The target is the molybdopterin synthase sulfur carrier subunit from unclassified Chloroflexota.

Target sequence: MSSKVTVKLFASFREIIGNGNLEFPLPENGSLTAGELLAQLVQKYTALGGPARTCRIMINRQYASSNSPLSPGDEVAFIPPVGGGSD

Starting minibinder: DLSFLPSAKIDTKGRSVEESMQEIFERAEGIVEFVKKDVKEKKLSKKEKEKAESLFEMAKFALEQRKNKTPGNLKFFLAMDEVMHADAVFLAQ

In silico complex, binder last:
């Protein structure tokens, strides 16, 4: 009984993590929000911290926010803001 | 040649979500062709190759939205379009 979501990463997120796709496990006894997932990624990949504060989020190709709950099999997409030059 | 991207940002004022998404799709189609024709023929650094691959994947992701019954998240795709424009400009130089 393992539940997980697929995470799609674009632009600098893809570059920092070195992969445009990863799987993220969901807790068995509660919910995880998109914002909580992102916070855990920032914990592992600290370079995400700046861009992560203002990124846009989509779940299953629909509108989502950091408070949106995740379900098994969801596709969660994050895109950072446009940087000015080399930000 | 980036004439298919006349502006860094799409103007959404007075337009429906569907109209704005259609412009995003048209720009993404142009970006796919730009990468295939104008970028692949250049000798690219490792960084430029990675950025071209990332740009191509973003354009394809945006175009996949066209197959869905909903427009998805306009603000997400507007942000993606801005990134795609910036990356295309970088690669065109």
């Amino acid at each position: 009984m393992s539940s997980k979501v697929t995470v799609k990463l674009f632009a600098s997120f893809r570059e920092i993590i070195g992969n445009g796709n990863l799987e993220f496990p969901l807790p068995e006894n509660g919910s995880l929000t998109a914002g909580e997932l992102l916070a855990q990624l920032v914990q592992k990949y600290t370079a995400l911290g700046g861009p992560a504060r203002t990124c846009r989020i989509m779940i299953n190709r629909q509108y989502a926010s950091s408070n949106s709950p995740l379900s098994p099999g969801d596709e969660v997409a994050f895109i950072p803001p446009v940087g000015g030059g080399s930000d | 040649d980036l004439s298919f991207l006349p502006s860094a940002k799409i103007d959404t004022k007075g337009r429906s979500v569907e109209e704005s998404m259609q412009e995003i799709f048209e720009r993404a189609e142009g970006i796919v062709e730009f990468v295939k024709k104008d970028v692949k023929e250049k000798k690219l650094s490792k960084k430029e190759k990675e950025k071209a691959e990332s740009l191509f994947e973003m354009a394809k992701f945006a175009l996949e939205q066209r197959k869905n019954k909903t427009p998805g998240n306009l603000k997400f795709f507007l942000a993606m379009d801005e990134v795609m424009h910036a990356d295309a400009v970088f690669l065109a130089q």

All structures here, and the binding outcomes judged from them, are computed rather than measured.

Binder K51 forms a salt bridge with target E15, while E53 and E64 graze target R14 and R61. Is the K51→Y, E53→D, E64→D mutant affinity-enhancing, affinity-reducing or neutral?

Prediction: Affinity-reducing, so the start remains the incumbent. D64 gains a salt bridge to target R61, but Y51 only brushes target E15. The new charge pair may not repay the lost one.

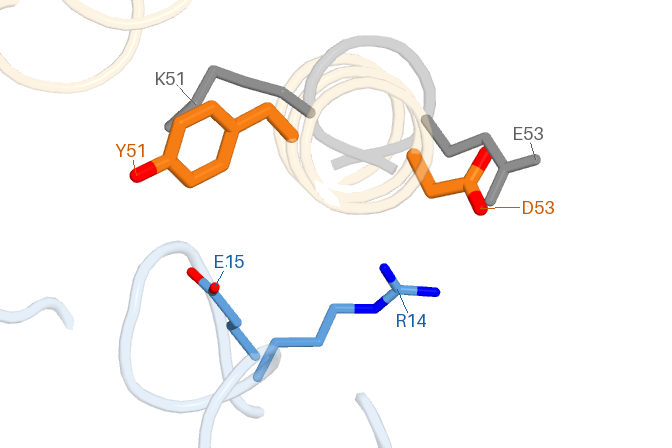
K51→Y and E53→D by target R14 and E15, with old side chains gray, new ones orange and target residues blue. Only one of the repeated predictions is pictured each time, with dashes for its possible hydrogen bonds; the description keeps to bonds found in a majority of the models.

Binder S54 skims target A11 and R14, K75 lies against the like-charged target R56, and E82 meets target V82. Do S54→N, K75→E and E82→R improve, impair or maintain binding?

Prediction: They likely impair it greatly. No reliable binding arrangement emerges, leaving no contacts to explain why.

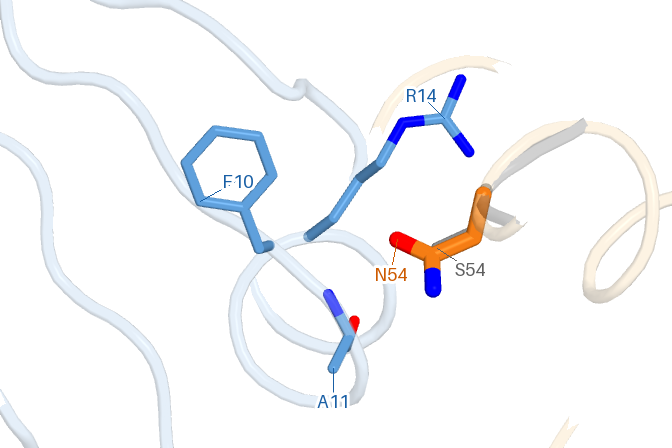
S54→N, overlaid on the earlier pose, near target F10, A11 and R14.

N68, in a binder loop, hardly reaches target R61. Is N68→W better, worse or the same for binding?

Prediction: Better, and this mutant becomes the incumbent. W68 rests against target R61, probably because a broad aromatic ring suits arginine's flat, charged end.

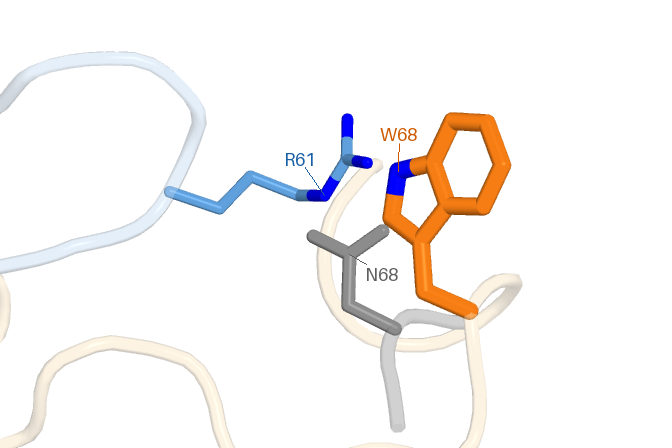
N68→W beside target R61.

Binder S54 now hydrogen-bonds to the backbone of target A11, while Q65 and E82 graze target R61 and V82. Would S54→A, Q65→M and E82→S make a stronger or weaker candidate?

Prediction: Weaker, it seems. M65 settles against target M58 and R61, but alanine lacks the hydroxyl that bonded to target A11, a plausible cost.

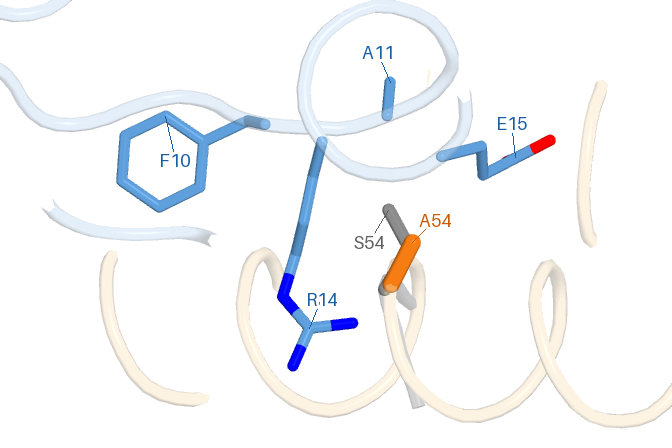
S54→A near target F10, A11, R14 and E15.

Binder E53 forms a salt bridge with target R14, E57 skims target F10 and R14, and F77 leans on target M58. How would you classify the effect of E53→N, E57→D and F77→T on affinity?

Prediction: Affinity-reducing. D57 takes over the salt bridge, but T77 makes no lasting contact and binder M80 leaves target F10. Lost hydrophobic packing is a likely cause.

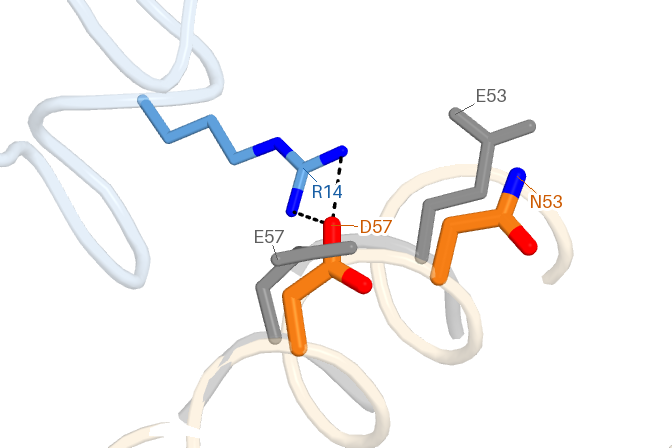
E57→D and E53→N around target R14.

Binder E53 pairs with target R14, F61 covers target F10 and M58, and K75 meets target Y63. Would you expect E53→Y, F61→L and K75→F to improve, impair or maintain binding?

Prediction: They likely impair it severely. The mutant cannot be placed with confidence, and the blame cannot be divided among the replacements.

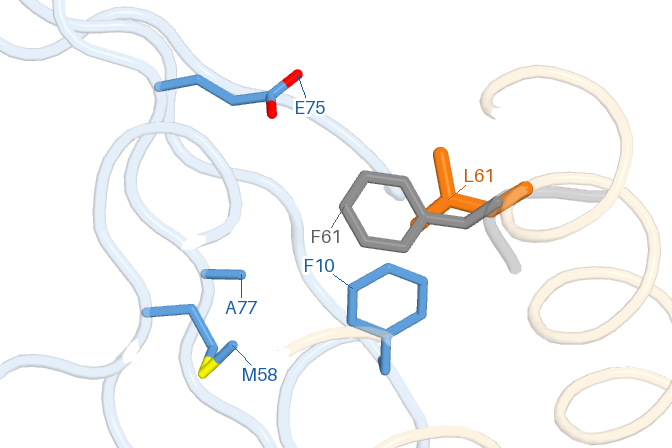
F61→L with target F10, M58, E75 and A77.

In binder helix 2, E57 grazes target F10 and R14, and Q65 grazes target R61; in helix 3, V83 contacts target I79 and V82. Is the E57→D, Q65→N, V83→Q mutant better than the incumbent, worse or the same?

Prediction: Better, and all three replacements are kept. D57 forms a salt bridge with target R14, while N65 makes only light contact. Q83 retains valine's partners, adds target A11 and hydrogen-bonds to the backbone of target P81. Either new polar link could contribute.

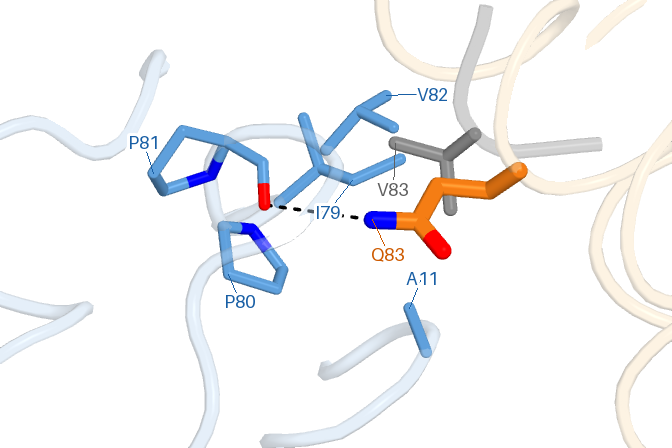
V83→Q among target A11, I79, P80, P81 and V82.

Binder N65 brushes target M58 and R61, W68 rests on target R61, and K75 meets target Y63 and makes a backbone hydrogen bond to target R56. Would N65→L, W68→N and K75→D give a stronger or weaker candidate?

Prediction: Much weaker, it seems. L65 gains packing, but N68 and D75 scarcely reach the target, the binder shifts, and its N73 loses hydrogen bonds to the target backbone. Giving up the helpful tryptophan probably explains part of this.

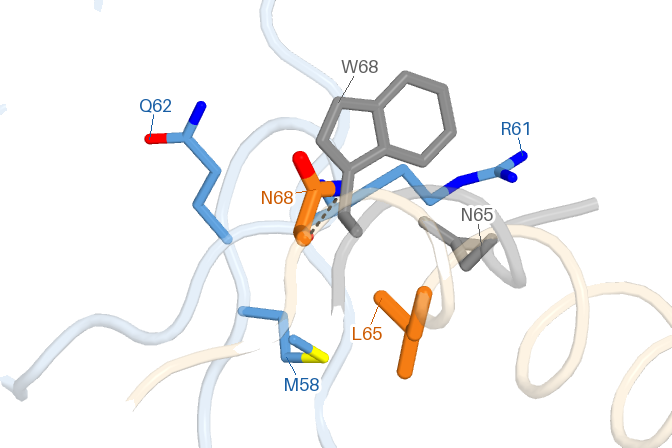
N65→L and W68→N near target M58, R61 and Q62.

Binder N73 hydrogen-bonds to the target backbone at R61 and Y63, Q83 does so at P81, and E82 touches target V82. Is the N73→Y, E82→D, Q83→E mutant affinity-enhancing, affinity-reducing or neutral?

Prediction: Strongly affinity-reducing, with no dependable pose. Losing the amides may matter: tyrosine is much bulkier than asparagine, and charged glutamate cannot donate a hydrogen bond to a backbone carbonyl.

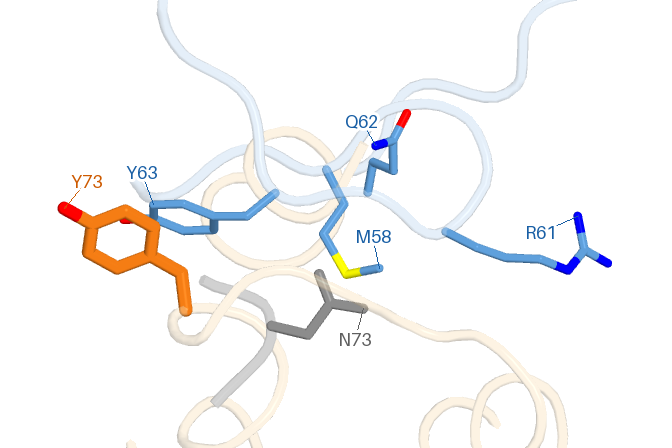
N73→Y, overlaid on the earlier pose, with target M58, R61, Q62 and Y63.

F76, in binder helix 3, nestles among target R56, I57, M58, Y63, A77 and I79. Does F76→V improve, impair or maintain binding?

Prediction: It likely impairs binding greatly. V76 no longer reaches target I57 or A77, and binder K75 and A79 lose their links to target R56. Valine appears too small to fill this largely hydrophobic site.

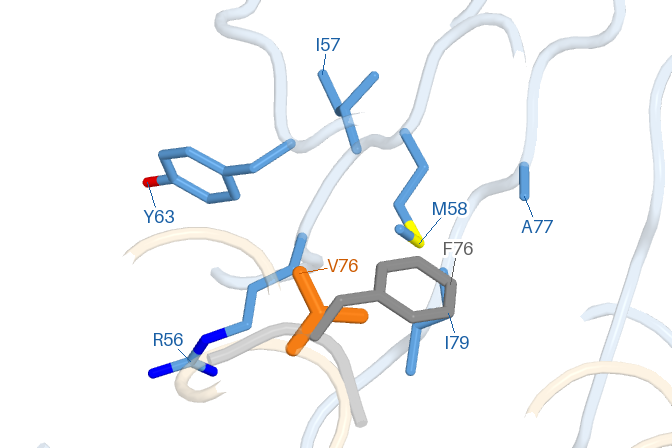
F76→V among target R56, I57, M58, Y63, A77 and I79.

Binder F76 fills that same site, F77 lies on target M58, and E53 now only skims target R14. Is the E53→A, F76→M, F77→I mutant better, worse or the same for binding?

Prediction: Far worse. M76 misses target A77 and I79, and I77 has no stable contact. Hydrophobicity alone seems insufficient here; the shape of the rings probably counts.

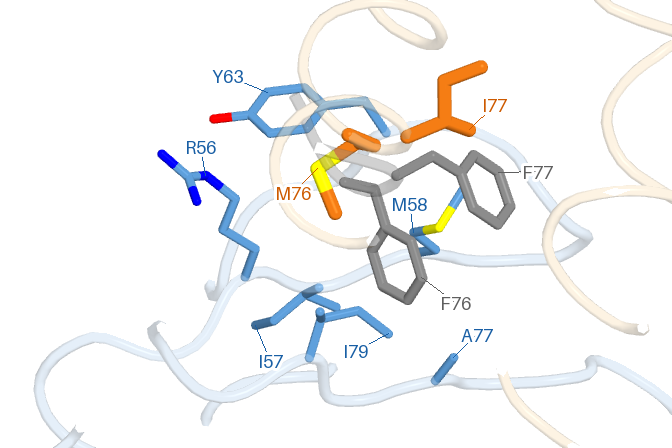
F76→M and F77→I facing target R56, I57, M58, Y63, A77 and I79.

Binder K51 pairs with target E15, F76 occupies its hydrophobic site, and M80 contacts target F10 and I79. Would K51→R, F76→L and M80→I make a stronger or weaker candidate?

Prediction: Far weaker, it seems, with no convincing pose. Another loss of the F76 ring is a reasonable suspect, though it is not isolated here.

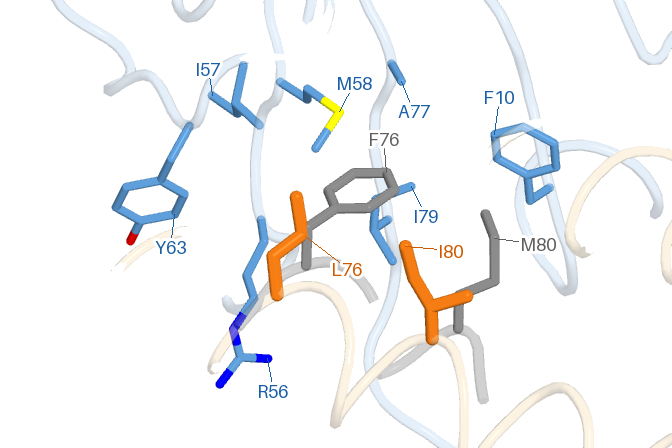
F76→L and M80→I with target residues including F10, M58, A77 and I79.

Binder F61 sits on target F10 and A77, N73 bonds to the target backbone, and A79 touches target R56. How would you classify the effect of F61→M, N73→S and A79→V on affinity?

Prediction: Sharply affinity-reducing. Placement is too uncertain to read contacts, but removing a ring and an amide together may cost two anchors.

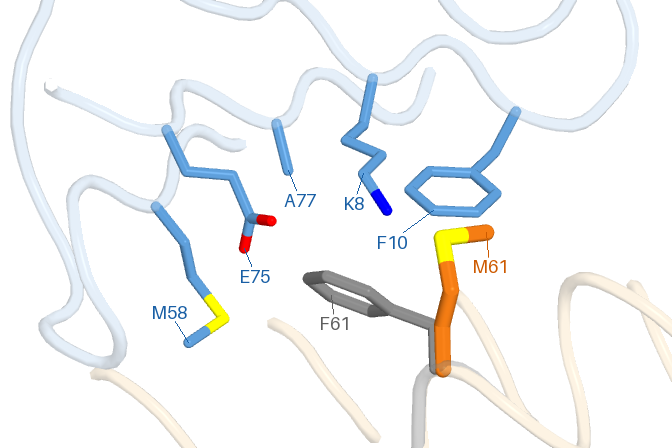
F61→M, overlaid on the earlier pose, near target K8, F10, M58, E75 and A77.

Binder S54 grazes target A11 and R14, F61 rests on target F10 and A77, and G72 brushes target Y63. Do S54→A, F61→L and G72→Y improve, impair or maintain binding?

Prediction: They likely impair it severely. As with the other F61 replacements, no reliable pose emerges. That suggests the ring matters, although tyrosine at 72 might also crowd the interface.

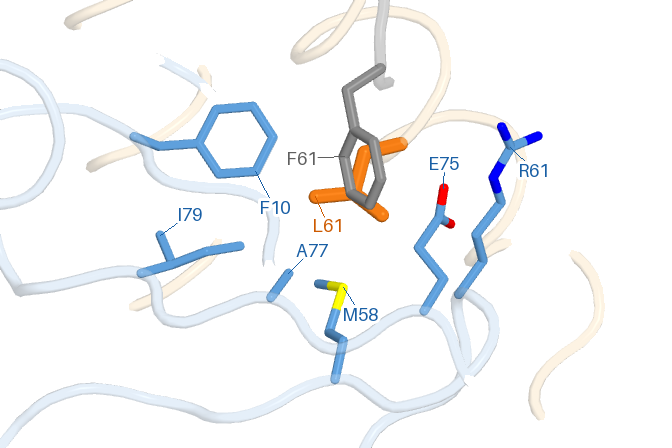
F61→L among target F10, M58, R61, E75, A77 and I79.

Binder S54 lightly touches target A11 and R14, E64 has no steady partner, and A79 meets target R56. Is the S54→N, E64→K, A79→V mutant better than the incumbent, worse or the same?

Prediction: Better, making it the new incumbent. N54 hydrogen-bonds to the backbone of target A11 and lies against target R14. The charge reversal gives K64 a salt bridge to target E75, and V79 extends packing to target I79 and P81. Each may help. S54→N and A79→V both appeared in poor mutants earlier, perhaps undone by their companions.

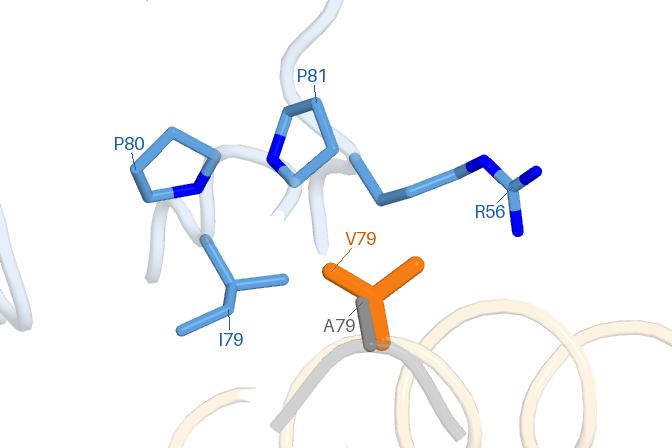
A79→V beside target R56, I79, P80 and P81.

Binder N65 only skims target M58, N60 and R61. Would N65→D make a stronger or weaker candidate?

Prediction: Much weaker, it seems. D65 forms no salt bridge with target R61. Binder F61 gains contacts, but K64 loses target E75, W68 leaves target R61, and Q83 loses its bond to target P81. The added charge may disturb the fit, though local contacts do not explain so large a drop.

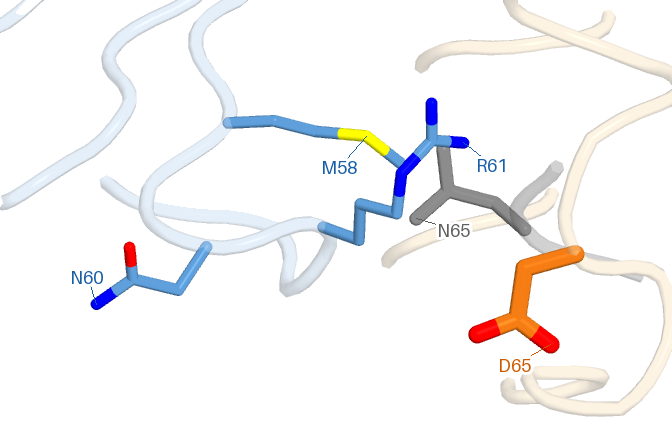
N65→D near target M58, N60 and R61.

The best design carries S54→N, E57→D, E64→K, Q65→N, N68→W, A79→V and V83→Q. It has a confidently modelled interface and is predicted to bind far better than the start.

Final sequence: DLSFLPSAKIDTKGRSVEESMQEIFERAEGIVEFVKKDVKEKKLSKKEKEKAENLFDMAKFALKNRKWKTPGNLKFFLVMDEQMHADAVFLAQ

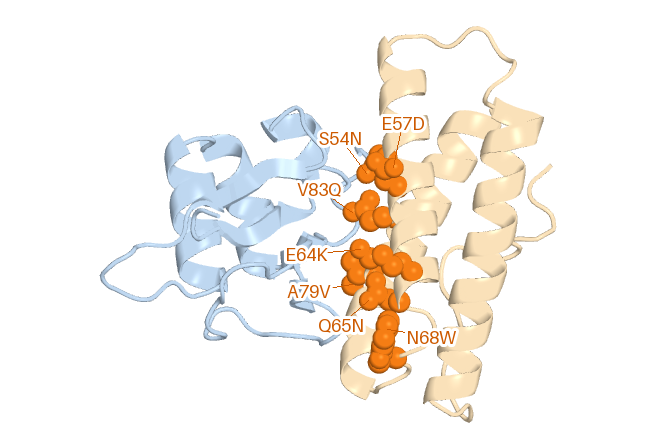
The final complex, with the target pale blue, the binder pale orange and changed side chains as orange spheres.

The predictions favor a hydrophobic center, with binder F61, F76, F77, M58 and M80 covering target F10, M58, A77 and I79. The case for phenylalanine is clearest at 76, since 61 and 77 change only alongside other positions. A large aromatic at binder 68, against target R61, helps on its own, and valine at binder 79 broadens the packing.

Around this center, they favor amides at binder 54, 73 and 83 that hydrogen-bond to the target backbone. They also favor complementary charges: binder K51 for target E15 and D87, binder E53 and D57 for target R14, and binder K64 for target E75. These preferences rest on combined replacements. What they disfavor is trading the central rings for nonaromatic side chains, removing the amide at binder 73, or placing an acid at binder 65 or possibly 75, even with a target arginine nearby.